# A minibinder against a bacterial DUF4019 domain-containing protein

A phenylalanine on a β-strand is the landmark of this site on a bacterial DUF4019 domain-containing protein. Nearby lie polar strand residues and a loop bearing a proline and several lysines. Every structure and binding outcome described here is computed rather than measured.

Target sequence: MKPVLLSLACFGLLNFLPAQAAAPDGVEKAKLAAQHWLALTDRQQYAQSWQQAAGFFKASIPQSTWVKALKTNRAPLGRLKSRQLKFSAFTKTLPKAPKGNYVLLHYRSVFERQANVTETVTTLLDKGGVWRVAGYSIQR

Starting binder, 64 residues: MSDKEELLNEFKQEFDAMRLSGDTKGAREFLNELVEMYKDKDLDEDFKKEMKKMLDEMEKELNQ

The binder's first helix crosses the target's strands, including that phenylalanine, Phe87. Its second helix meets the target loop around Pro95. Each candidate carries one mutation of the parent sequence, meaning the best design so far.

## The first helix and the turn after helix 2

Glu6Gln, in helix 1, is expected to reduce affinity. The glutamate hydrogen-bonds to target His106 and forms a salt bridge with Arg108. Neutral glutamine keeps the histidine bond and adds one to target Thr118, which apparently does not make up for the lost charge pair.

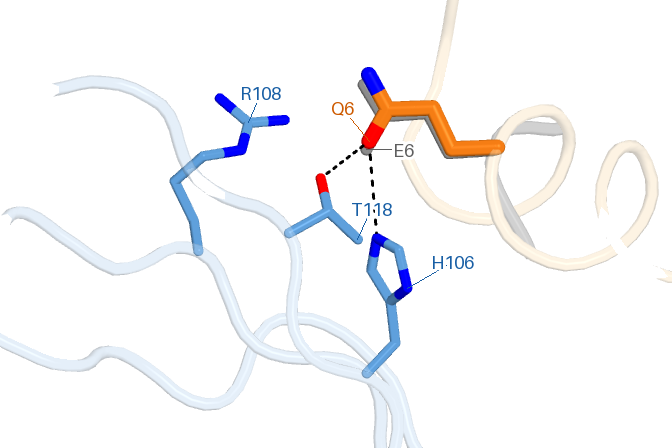
Glu6Gln beside target His106, Arg108 and Thr118, with the old side chain gray, the new one orange and target residues blue. Each close-up shows one of several predicted models, with close polar atoms joined by dashes; some don't hold up in repeat predictions, and the text doesn't count them.

Asp42Glu, in the loop after helix 2, is expected to reduce affinity sharply. Both acids rest against target Phe90 and pair with Lys92, so the contacts do not explain the cost of the extra methylene.

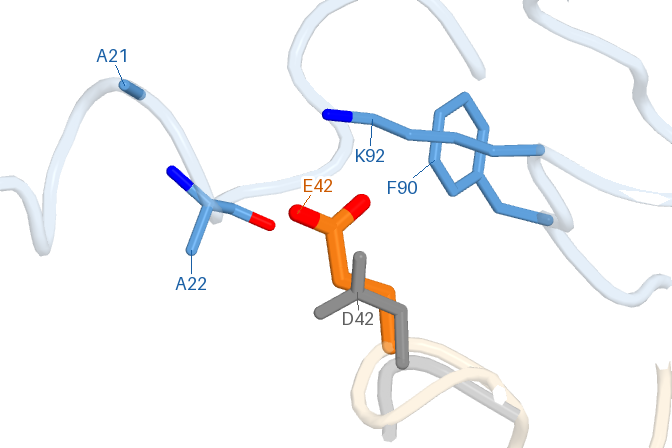
Asp42Glu near target Phe90 and Lys92.

With Tyr38Arg in helix 2, affinity is expected to rise. Neither side chain touches the target consistently, but binder Asp44 now settles against target Phe87, suggesting an indirect effect on the binder's loop. Arg38 enters the parent sequence.

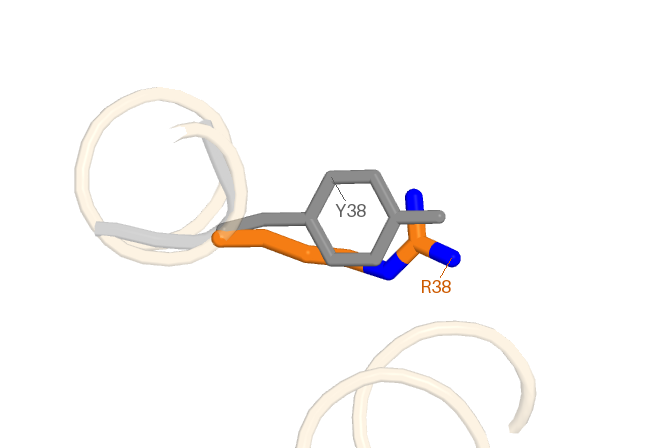
Tyr38Arg, with no target residue close enough to draw.

Asp3Glu, near the start of helix 1, lowers predicted affinity. The longer acid stays against target Lys86 and adds a salt bridge to Arg108. It might compete with binder Glu6 for that arginine, though the contacts alone show no loss.

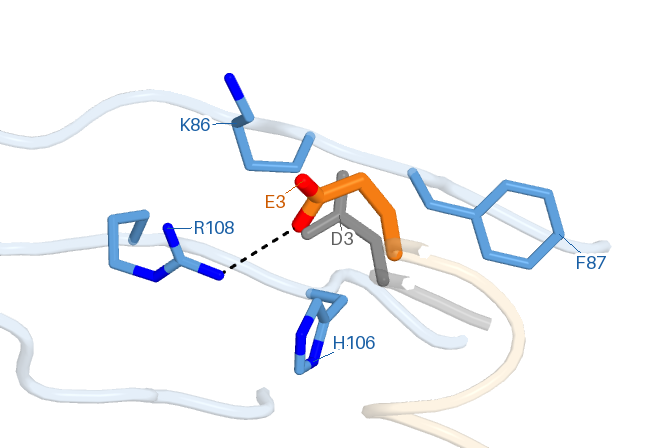
Asp3Glu among target Lys86, Phe87, His106 and Arg108.

Further along helix 1, Glu14Gly is expected to weaken binding. Removing the side chain removes its salt bridge to target Lys96, and glycine also tends to destabilize helices. A new contact between binder Phe11 and target Leu104 seems insufficient compensation.

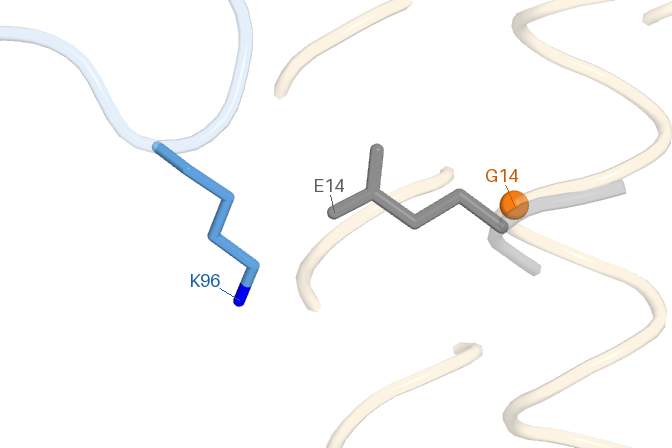
Glu14Gly beside target Lys96.

The loop mutation Asp44Glu leaves expected affinity about unchanged. Aspartate lies against target Phe87 while glutamate only grazes it, so this contact may matter little and may not account for the benefit of Arg38. The parent sequence keeps Asp44.

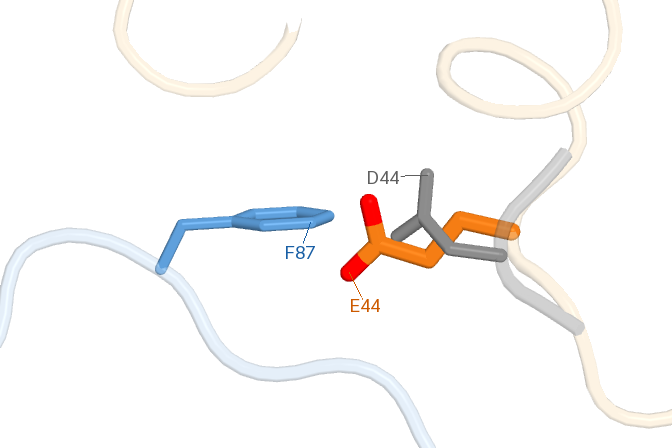
Asp44Glu beside target Phe87, with the old binder superimposed on the new pose.

## The proline loop and the strand face

Phe30Tyr, in helix 2, is expected to enhance affinity. In the parent sequence the phenylalanine touches target Pro95, whereas tyrosine also reaches Lys96. A ring with a polar tip plausibly suits a proline next to a charged residue. Tyr30 is carried forward.

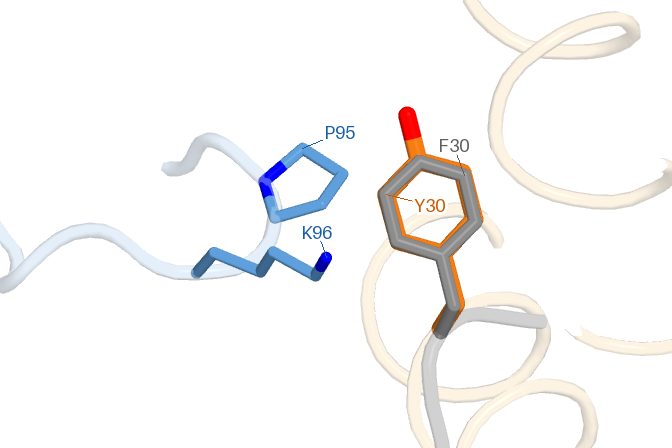
Phe30Tyr beside target Pro95 and Lys96.

Lys4Tyr, in helix 1, brings a large drop in predicted affinity. The lysine lies against target Phe87, probably through its flexible hydrocarbon stem. A rigid ring may not fit there, but the variant cannot be placed reliably on the target.

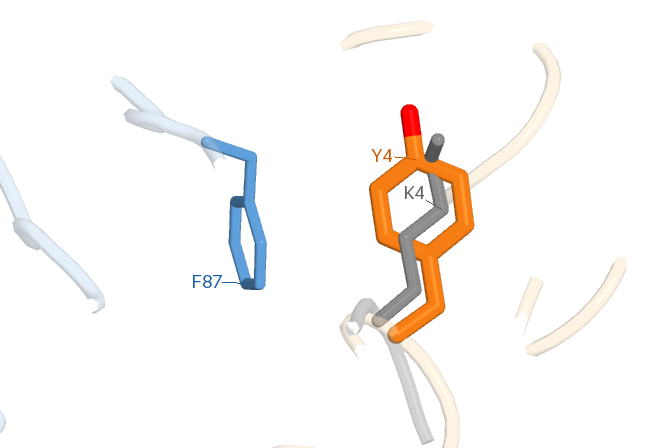
Lys4Tyr beside target Phe87.

Glu6Asp is expected to reduce affinity. The shorter acid still pairs with target Arg108 but touches His106 without a hydrogen bond, and binder Phe11 loses target Leu94. Together with Glu6Gln, this suggests that position 6 needs both charge and reach.

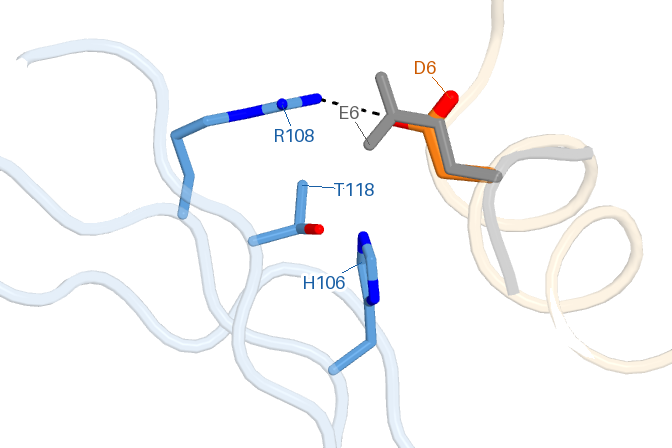
Glu6Asp near target His106, Arg108 and Thr118.

For Met37Phe in helix 2, much weaker binding is expected. Methionine fits along target Thr91, Thr93 and Leu94, a contour that a flexible chain may follow better than a flat ring. The variant's binding geometry is uncertain.

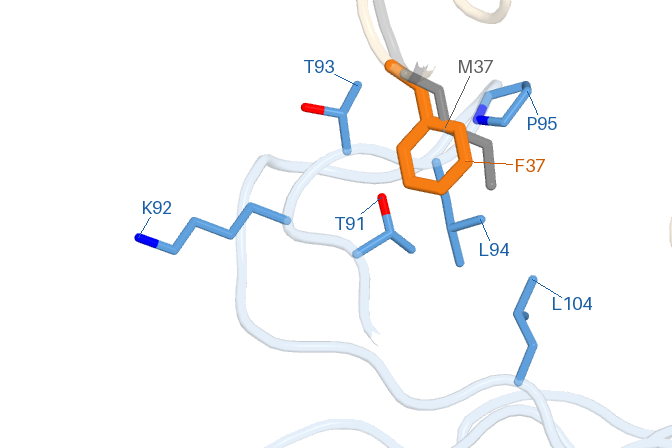
Met37Phe overlaid on the earlier pose, near target Thr91, Thr93 and Leu94.

Glu33Lys, a charge reversal in helix 2, is expected to enhance affinity. Contact with target Pro95 remains, while a hydrogen bond to the Lys96 backbone disappears. Meanwhile binder Glu36 comes to rest on target Thr93 and forms a salt bridge with Lys99, so the gain may arise through this neighbor. Lys33 joins the parent sequence.

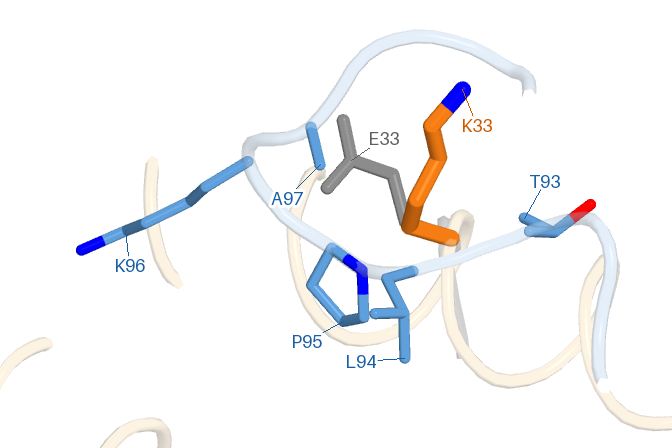
Glu33Lys along the target loop from Thr93 to Ala97.

At the same position, Lys33Pro cuts predicted affinity steeply. Lysine leans on target Pro95, whereas the variant has no dependable placement. Proline lacks the backbone hydrogen needed within a helix and probably distorts helix 2.

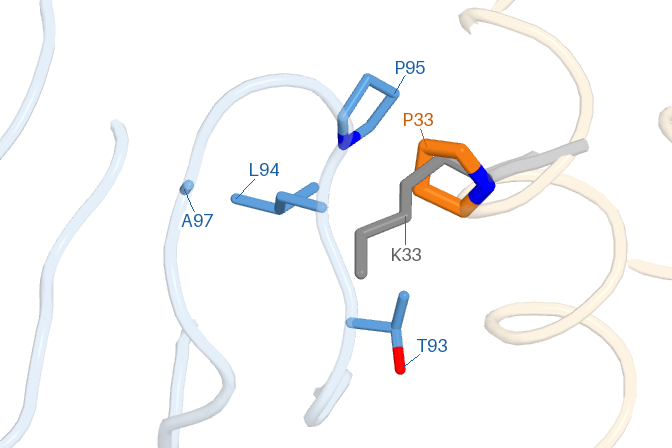
Lys33Pro overlaid on the earlier pose, near target Thr93, Leu94, Pro95 and Ala97.

## The hydrophobic center and its rim

Leu7Ile, in helix 1, is expected to reduce affinity greatly. Leucine contacts target Phe87 and Leu104, while isoleucine keeps Phe87 but trades Leu104 for His106. Branching closer to the backbone seems to spoil the hydrophobic fit, despite added packing of binder Glu6 and Glu10 against target His106 and Gln139, respectively.

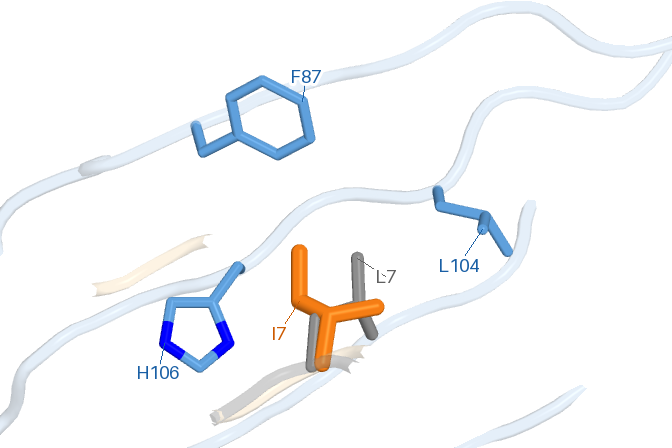
Leu7Ile among target Phe87, Leu104 and His106, with the old binder superimposed on the new pose.

Asp40Asn, in the binder's loop, carries a large predicted cost in affinity. Aspartate touches target Lys92 and hydrogen-bonds to its backbone, whereas asparagine bonds to the Phe90 backbone. Binder Phe11, Asp42 and Asp44 also lose target Pro95, Phe90 and Phe87, respectively. The amide can donate hydrogen bonds, and its change of partner may shift the binder.

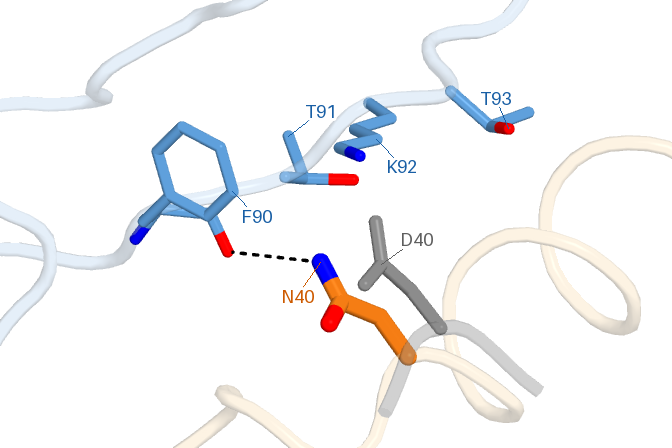
Asp40Asn beside target Phe90, Thr91, Lys92 and Thr93.

Asp3Leu is expected to weaken binding severely. Aspartate sits against target Lys86, but no trustworthy arrangement emerges with leucine. Since glutamate also falls short, a small polar residue may best suit this helix end and its basic surroundings.

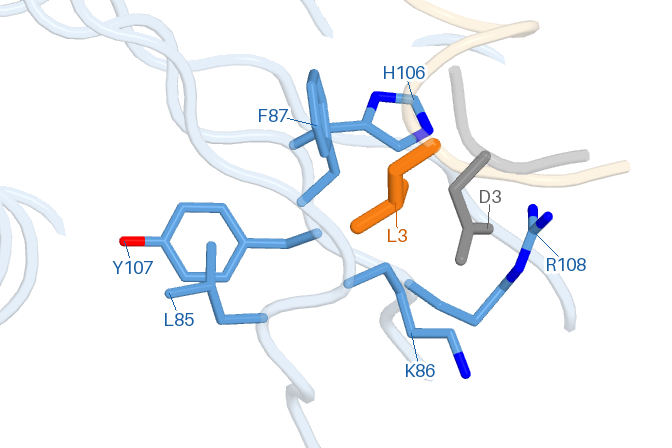
Asp3Leu overlaid on the earlier pose, near target Lys86, Phe87, His106 and Arg108.

With Lys33Met, expected affinity falls far below that of the parent sequence. Methionine could in principle mimic lysine's contact with target Pro95, yet the model finds no convincing complex. Both glutamate and lysine support that contact, hinting that a charged tip matters here.

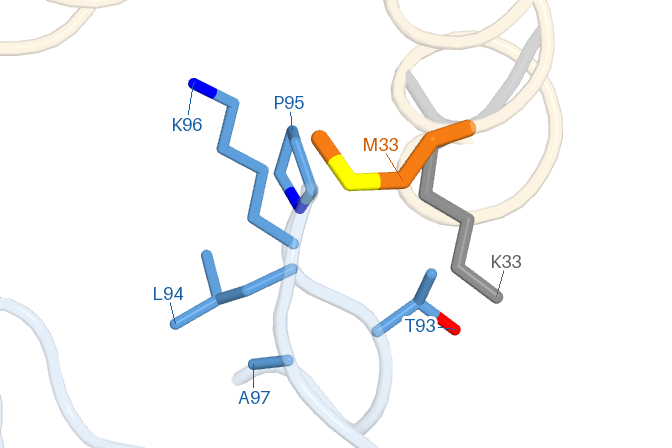
Lys33Met overlaid on the earlier pose, along target Thr93 to Ala97.

Glu36Phe, in helix 2, is expected to reduce affinity markedly. Glutamate touches target Thr93 and pairs with Lys99. The variant's contacts are unresolved, but an uncharged ring cannot make that salt bridge, a likely part of the loss.

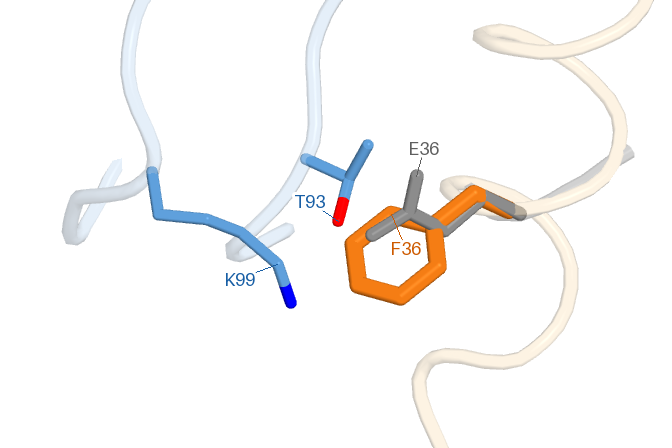
Glu36Phe overlaid on the earlier pose, beside target Thr93 and Lys99.

Back in the binder's loop, Asp42Phe lowers expected affinity. The ring retains aspartate's contact with target Phe90 and adds Ala23, but binder Asp44 leaves target Phe87. Both larger residues tried here fare worse, so the loop may prefer a compact side chain.

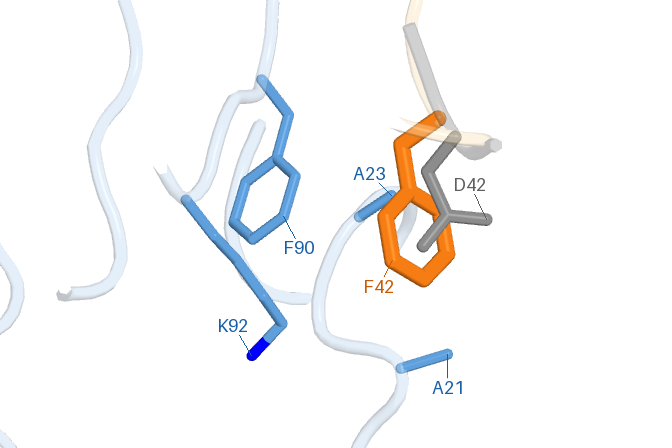
Asp42Phe near target Ala23, Phe90 and Lys92, with the old binder superimposed on the new pose.

## The whole interface

The best design combines Tyr38Arg, Phe30Tyr and Glu33Lys, and is expected to have much higher affinity than the starting binder.

Final sequence: MSDKEELLNEFKQEFDAMRLSGDTKGAREYLNKLVEMRKDKDLDEDFKKEMKKMLDEMEKELNQ

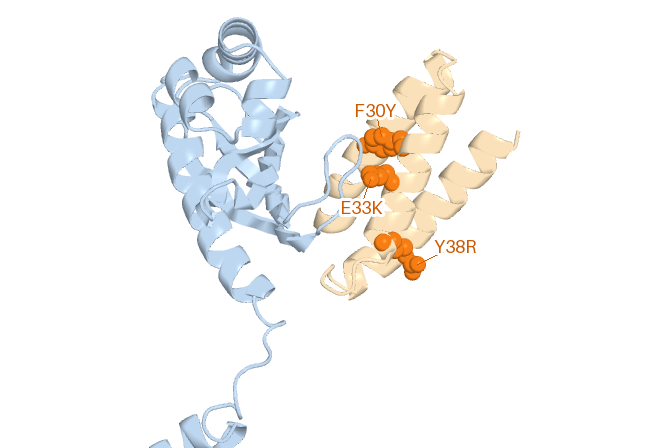
The final complex, with the target pale blue, the binder pale orange and side chains that differ from the start as orange spheres.

On the strands, the predictions favor binder Leu7 against target Phe87 and Leu104, with flexible Lys4 alongside. They also favor a short acid at position 3 beside target Lys86, and glutamate at position 6 to engage both His106 and Arg108. Binder Glu10, Phe11, Gln13 and Phe47 make further contacts, though no candidate tests them.

Around the target's loop, the predictions favor binder Tyr30 and Lys33 against Pro95, pliable Met37 along Thr91, Thr93 and Leu94, and glutamates at positions 14 and 36 for Lys96 and Lys99. Binder Arg38 appears to help indirectly, and the following loop does best with aspartates at positions 40 and 42.

The predictions argue against aromatic rings at binder positions 4, 36, 37 and 42, glycine or proline within the contacting helices, and neutral replacements for the interface acids. Even conservative changes in length or branching, especially at positions 7 and 42, can carry a large expected cost in affinity.